# Minibinder mutations against a Paenibacillus SMI1/KNR4 family protein

The target was an SMI1/KNR4 family protein from Paenibacillus.

Target sequence: MSEFSESYHLVGKDRREGIALLTRAGLSGYVYPAINDWITLLPSGPIYTQNEELIANNHGMLLYYAYAEDHGWSFSLYEGDKLICRYDCSWDEEIVHDVSELHAERLLAFINSRPGRQQDVTDEQLMKALSITDFEELFEQVPAYQFAQWLGLTHYEWQSHDYIERDFEESLDYITDSGVVKV

Starting binder: RRFYDRLRNPEYLEELREFAEENGADPEFIDMLDKILSGEADDETIREYFRKNKKSVIQELHPFYLSLPRRRR

This is the structural model for those sequences.
């Protein structure tokens, strides 16, 4: 069956920043320990809908990331409540890329500012990932995963509030080992 | 394309339709699934429905995917 992943990632070194954001927004959800200066947040709410309360209460750099294997993928980068970069790709029928709010120069600067990066991502690499038109290449390359890896995200694959809530209630070992907390 | 390939699989659609009914999904979504299964809806009608309702359709599909065994790569 197909993956439905949806997650938020706050730039920060301390999970307490993610907990504070959820609390300010009046949201329940899950917060992972910081890894690679990323704090993953999984607020409750309707899936495939960006959480307006979360964004309105954001004080830092916040990334929305979604990957729906049967439908497309997207991301939005916010500085506070201000949209900086947005990308949407859909493949319900043809592969359609929406780069109208991508702002590639700003996005590359952000990607290449991430800690631990050995080599810069080039404009050519970025635009190749965001312009695939062949279905076989699309699912072999998986640009959604490549993008997440470029940023140094950890908790993005098969990841959503509802996946974690189900597994958290069952106290599965990987949940316990992850250090994720419920807010 | 992959999504529409799944819609052409009657076994998949029957499982999805049964799940949707049991879980109180939007009646319009169930009605569209019934029209696809019966052959009443043509391709253009199906595509227009799913284009117009993409967000709500994904929201209806997600519980179905959660009900299935976890897939590994």
């Amino acid at each position: 069956m197909s993956e439905f992943s949806e997650s938020y990632h706050l730039v920060g070194k301390d999970r307490r920043e993610g907990i504070a954001l959820l609390t300010r927004a009046g949201l329940s959800g899950y917060v992972y320990p910081a890894i690679n200066d990323w704090i993953t947040l999984l607020p409750s709410g309707p899936i495939y809908t960006q959480n307006e309360e979360l964004i309105a209460n954001n004080h830092g750099m916040l990334l929305y990331y979604a990957y729906a294997e049967d439908h497309g993928w997207s991301f939005s980068l916010y500085e506070g409540d201000k949209l900086i970069c947005r990308y949407d790709c859909s493949w319900d029928e043809e592969i359609v890329h929406d780069v109208s709010e991508l702002h590639a120069e700003r996005l590359l600067a952000f990607i290449n500012s991430r800690p631990g990066r050995q080599q810069d991502v080039t404009d050519e690499q970025l635009m190749k990932a965001l312009s695939i038109t062949d279905f076989e290449e699309l699912f072999e390359q998986v640009p959604a995963y490549q993008f997440a890896q470029w940023l140094g995200l950890t908790h993005y694959e098969w990841q959503s509030h509802d996946y974690i809530e189900r597994d958290f209630e069952e106290s599965l070992d990987y949940i316990t080992d992850s250090g994720v907390v419920k807010v | 394309r992959r999504f529409y390939d799944r819609l052409r699989n009657p076994e998949y659609l029957e499982e999805l339709r049964e799940f949707a009914e049991e879980n109180g999904a939007d009646p319009e979504f169930i009605d569209m699934l019934d029209k696809i299964l019966s052959g009443e809806a043509d391709d253009e009608t199906i595509r227009e429905y799913f284009r117009k309702n993409k967000k709500s359709v994904i929201q209806e599909l997600h519980p179905f995917y959660l009900s299935l065994p976890r897939r590994r790569r």

All structures and outcomes here were computed, not measured, and each effect came from comparing predicted interfaces.

## Helix 4

Mutating binder Lys54 to Pro was predicted to weaken binding. The lysine had touched target Tyr48, formed a salt bridge with Asp92 and hydrogen-bonded to the His71 backbone. Proline, which lacks the charge and can distort a helix, left no reliably placed complex.

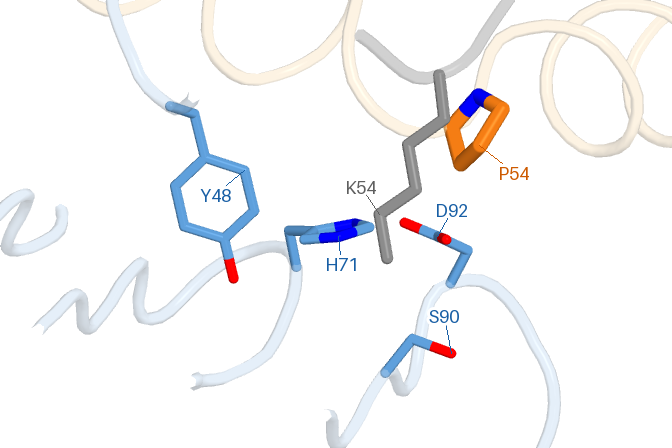
Binder Lys54 to Pro near Tyr48, His71 and Asp92, with the old side chain gray, the new one orange and target residues blue. Dashes in these pictures mark polar contacts in a single prediction; the text counts only contacts that most of the models share.

Binder Gln59 to Met also had a negative predicted effect. Glutamine had hydrogen-bonded to target Thr49 and the Ile47 backbone. Methionine has similar reach but no amide, which may explain why the binding mode became uncertain.

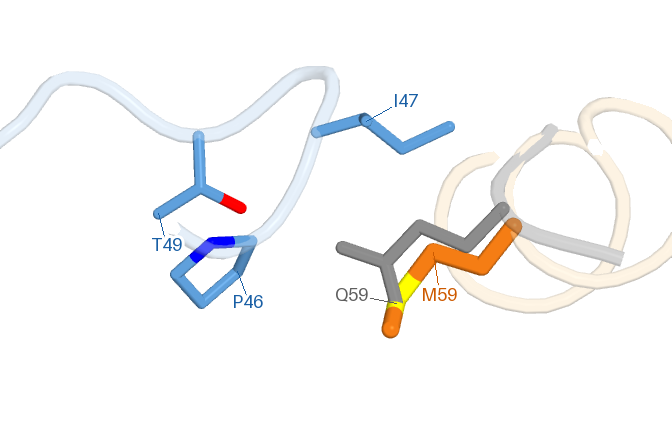
Binder Gln59 to Met near target Pro46, Ile47 and Thr49.

With binder Leu66 to Lys, the design was predicted to bind more weakly. Leucine had rested against target Asp162 and Tyr163, its backbone bonded to Arg166. The new complex could not be placed with confidence; a positive charge beside that arginine may be unwelcome. The starting design remained the template.

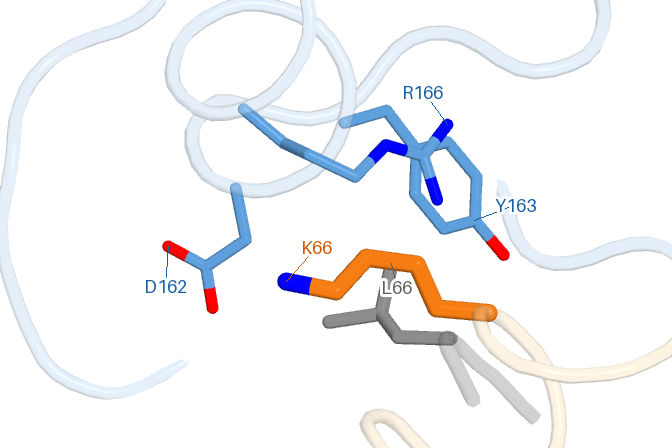
Binder Leu66 to Lys near target Asp162, Tyr163 and Arg166.

## The amino terminus and helix 1

Binder Arg2 to Leu left predicted binding about the same and was not kept. This loop position traded a salt bridge with target Glu69 for contact with Asp70 and still touched Phe139, so the salt bridge appeared dispensable.

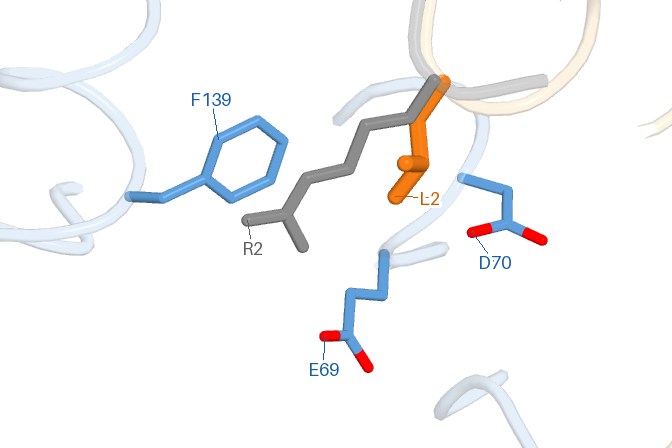
Binder Arg2 to Leu near target Glu69, Asp70 and Phe139.

Binder Tyr4 to Phe, in helix 1, was predicted to strengthen binding and gave the new template. The ring still lay against target Asp92 and Glu93, and the residue gained a backbone hydrogen bond with Asp92. Binder Arg1 lost its contacts, while Arg2 engaged target Glu93 and Phe135. Removing the hydroxyl may have let this segment settle differently.

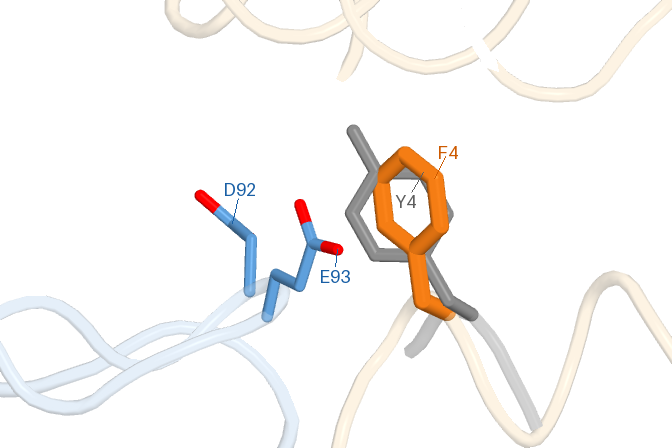
Binder Tyr4 to Phe near target Asp92 and Glu93.

Changing binder Phe4 to His made little predicted difference. Histidine preserved the same contacts with target Asp92 and Glu93, suggesting that a polar ring also fits. Phenylalanine stayed.

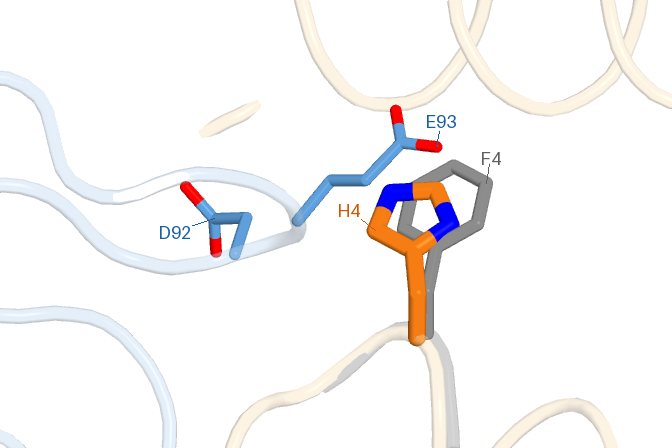
Binder Phe4 to His near target Asp92 and Glu93.

## The acidic loop at target Asp92 and Glu93

Binder Arg47 to Tyr, in helix 4, was predicted to weaken binding greatly. Arginine had formed a salt bridge with target Glu93, and tyrosine yielded no dependable complex. The lost charge pairing was a likely cause.

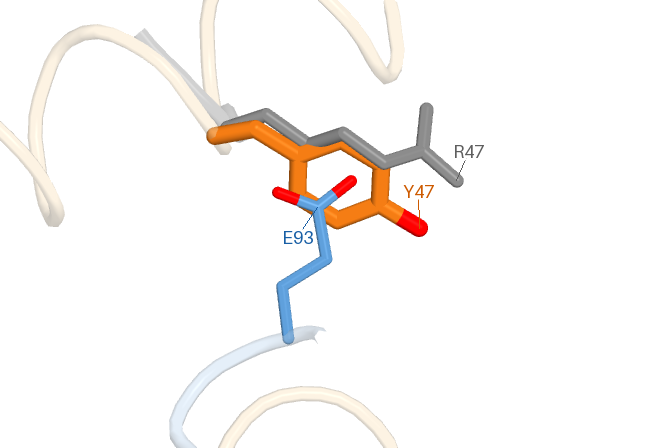
Binder Arg47 to Tyr near target Glu93.

The predicted effect of binder Lys54 to Arg was positive, and this design became the template. In the previous template, lysine had touched target Tyr48 and paired with Asp92. Arginine kept the salt bridge and added hydrogen bonds to Tyr48 and the His71 backbone, probably because its broad guanidinium group can serve several partners.

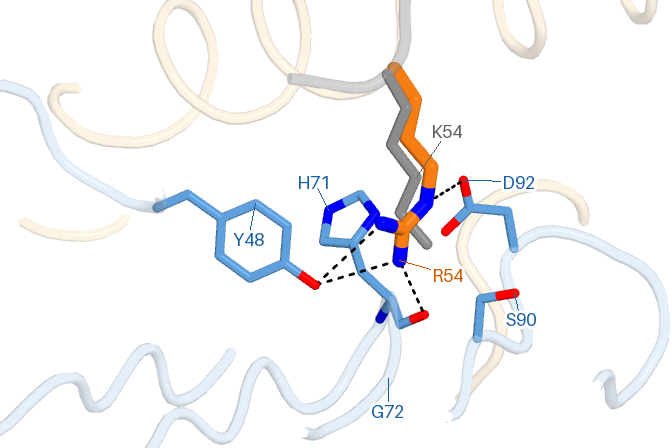
Binder Lys54 to Arg near target Tyr48, His71 and Asp92.

Binder Phe3 to Ile, in helix 1, was predicted to bind about as well and was not adopted. Isoleucine still touched target Asp70, His71 and Asp92. The backbone bond to Asp92 disappeared, while binder Arg8 gained a salt bridge with target Glu93.

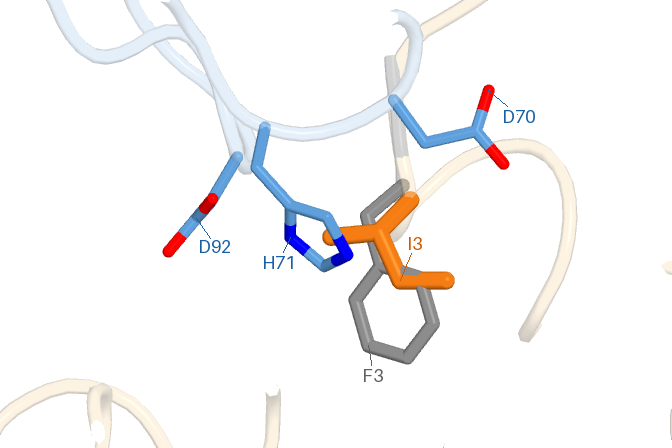
Binder Phe3 to Ile near target Asp70, His71 and Asp92.

## The surface around target Asp162

Binder Leu66 to Thr had a negative predicted effect. Threonine retained leucine's contact with target Tyr163 and the backbone bond to Arg166, but no longer reached Asp162; the binder's amino terminus also rearranged. Together with the lysine result, this suggested a preference for nonpolar bulk.

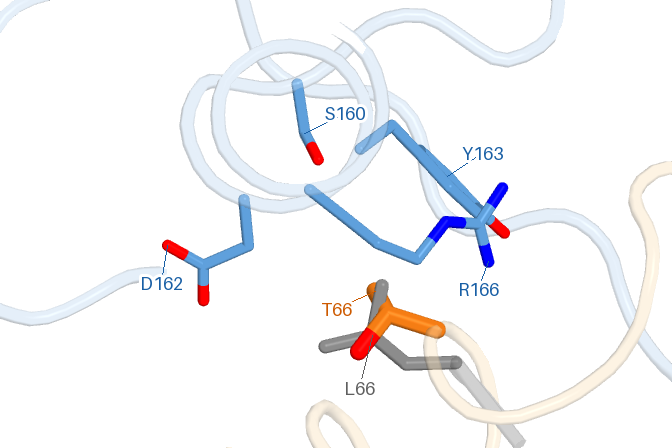
Binder Leu66 to Thr near target Asp162, Tyr163 and Arg166.

Binder His62 to Tyr, also in helix 4, was predicted to bind far more tightly and was carried forward. Histidine had touched target Phe4 and Ile47 and hydrogen-bonded to Asp162. Tyrosine did the same and also bonded to Ser160, while the backbone of binder Tyr65 gained a bond to target Tyr163. A longer ring with a hydroxyl tip seemed to suit a site with both hydrophobic and polar sides.

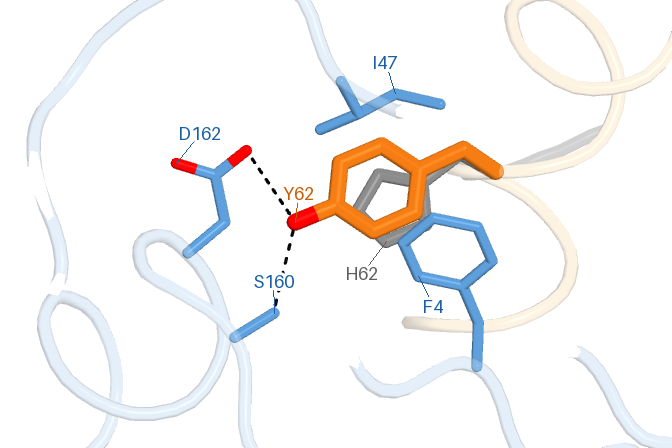
Binder His62 to Tyr near target Phe4, Ile47, Ser160 and Asp162.

## Around target Trp91 and Asp92

Binder Phe3 to Met was predicted to weaken binding. Methionine kept the backbone bonds to target Asp70 and Asp92 but lost the ring's contact with Asp70. The contacts did not clearly explain the result, though methionine's flexibility might have contributed.

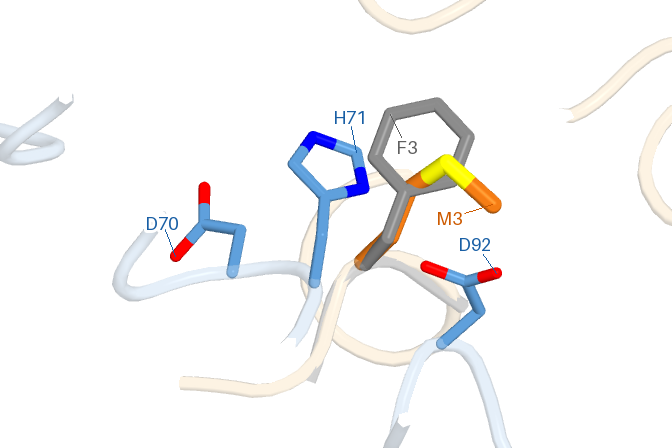
Binder Phe3 to Met near target Asp70, His71 and Asp92.

For binder Arg51 to Trp, in helix 4, the predicted effect was neutral. Arginine had no consistent partner in this template. Tryptophan reached target Asp92, but binder Arg71 lost its salt bridge with target Glu69. The template was unchanged.

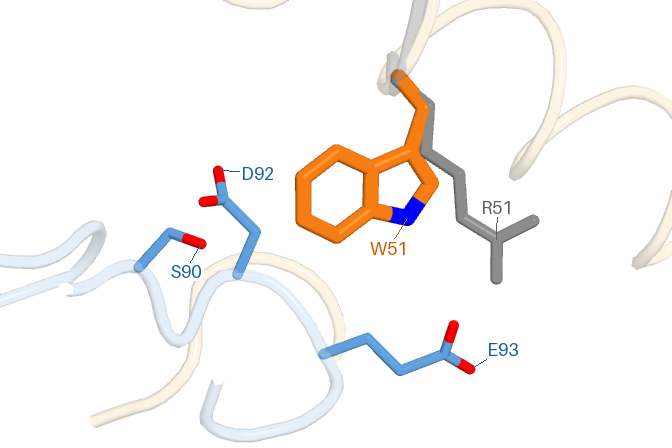
Binder Arg51 to Trp near target Ser90, Asp92 and Glu93.

Binder Arg2 to Gln barely altered predicted binding and was not retained. Glutamine kept the bond to the target's Glu93 backbone and the Phe135 contact, and also touched Trp91. Again, charge seemed optional here.

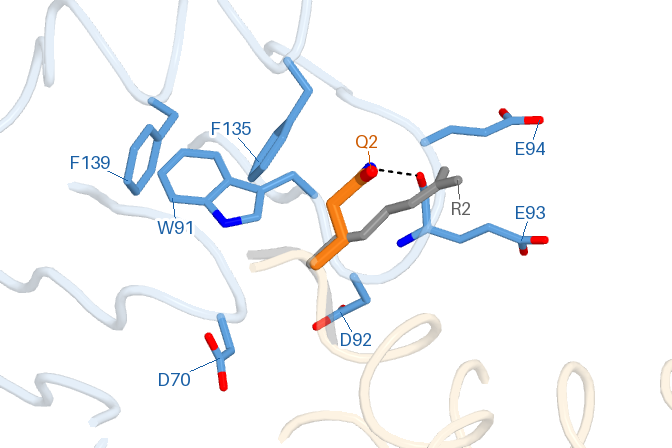
Binder Arg2 to Gln near target Trp91, Glu93 and Phe135.

## Target His71 and the Tyr48 loop

The design with binder Tyr65 to Ile, in helix 4, was predicted to bind more weakly. Tyrosine had lain against target Ser2 and His71, hydrogen-bonding to His71 and, through its backbone, to Tyr163. Isoleucine only grazed Ser2 and Tyr163, and neighboring binder residues lost contacts too. It probably lacked the necessary reach and polar tip.

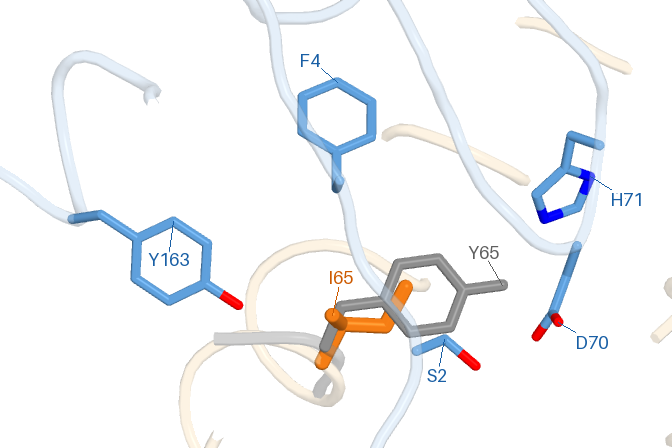
Binder Tyr65 to Ile near target Ser2, His71 and Tyr163.

Binder Phe3 to Leu left predicted binding essentially unchanged, so phenylalanine stayed. Leucine kept the backbone bonds and, like methionine, lost the side-chain contact with target Asp70. That loss alone therefore could not explain methionine's result.

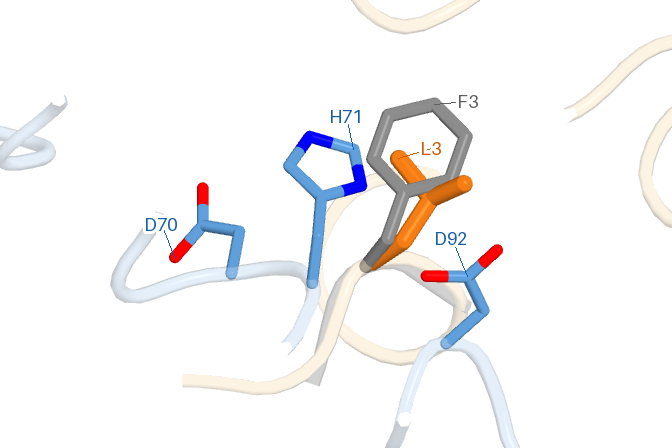
Binder Phe3 to Leu near target Asp70, His71 and Asp92.

Binder Lys55 to Ile, in helix 4, had no clear predicted effect and was not kept. Both side chains touched target Tyr48, suggesting that a hydrocarbon surface sufficed. Nearby, binder Gln59 lost its hydrogen bond to target Thr49.

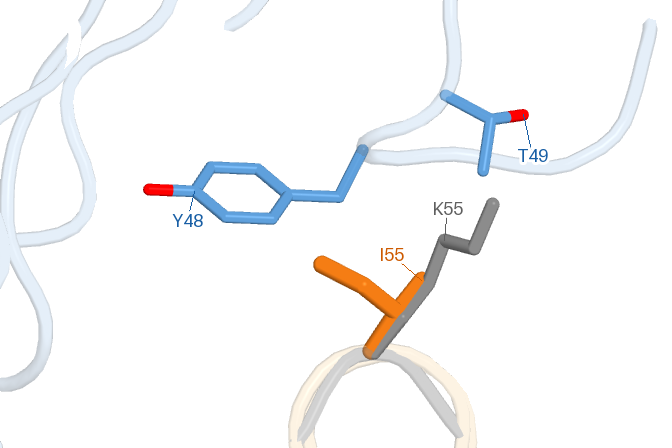
Binder Lys55 to Ile near target Tyr48 and Thr49.

Binder Gln59 to His was predicted to weaken binding. Histidine still bonded to the target's Ile47 backbone but not to Thr49, and binder Lys55, Tyr62 and Tyr65 each lost contacts. Since the Thr49 bond had been lost harmlessly in the previous design, a poorer overall fit may have mattered more.

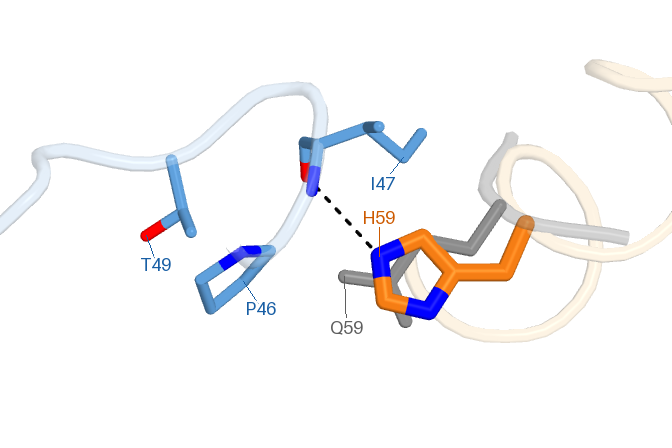
Binder Gln59 to His near target Pro46, Ile47 and Thr49.

## What the target favors

The best design combined Tyr4 to Phe, Lys54 to Arg and His62 to Tyr. It was predicted to bind far more tightly than the starting binder, with a confidently modelled interface.

Final binder: RRFFDRLRNPEYLEELREFAEENGADPEFIDMLDKILSGEADDETIREYFRKNRKSVIQELYPFYLSLPRRRR

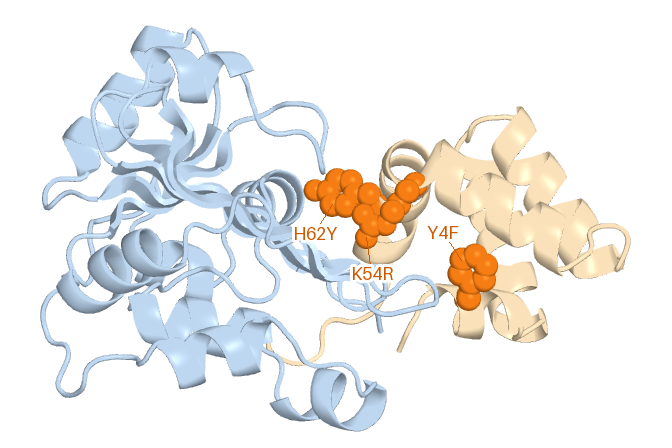
The final complex, with the target pale blue, the binder pale orange and the side chains that differ from the start as orange spheres.

The predictions favored an interface carried mainly by binder helix 4. Positive side chains suited the target's acidic loop, with binder Arg47 facing Glu93 and binder Arg54 facing Asp92. The largest predicted gain came from binder Tyr62, which spanned target Phe4, Ile47, Ser160 and Asp162. The models also preferred an amide at binder position 59 for the Ile47 loop, a polar aromatic at 65 for His71, and nonpolar leucine at 66 for Tyr163. Binder Ile58 touched target Phe4, Tyr48 and His71 but was never varied.

In helix 1, phenylalanine or histidine suited binder position 4, and phenylalanine, isoleucine or leucine suited position 3. Binder positions 2, 51 and 55 tolerated the uncharged replacements tried. The predictions argued against proline at 54, tyrosine at 47, methionine at 3, methionine or histidine at 59, isoleucine at 65, and lysine or threonine at 66.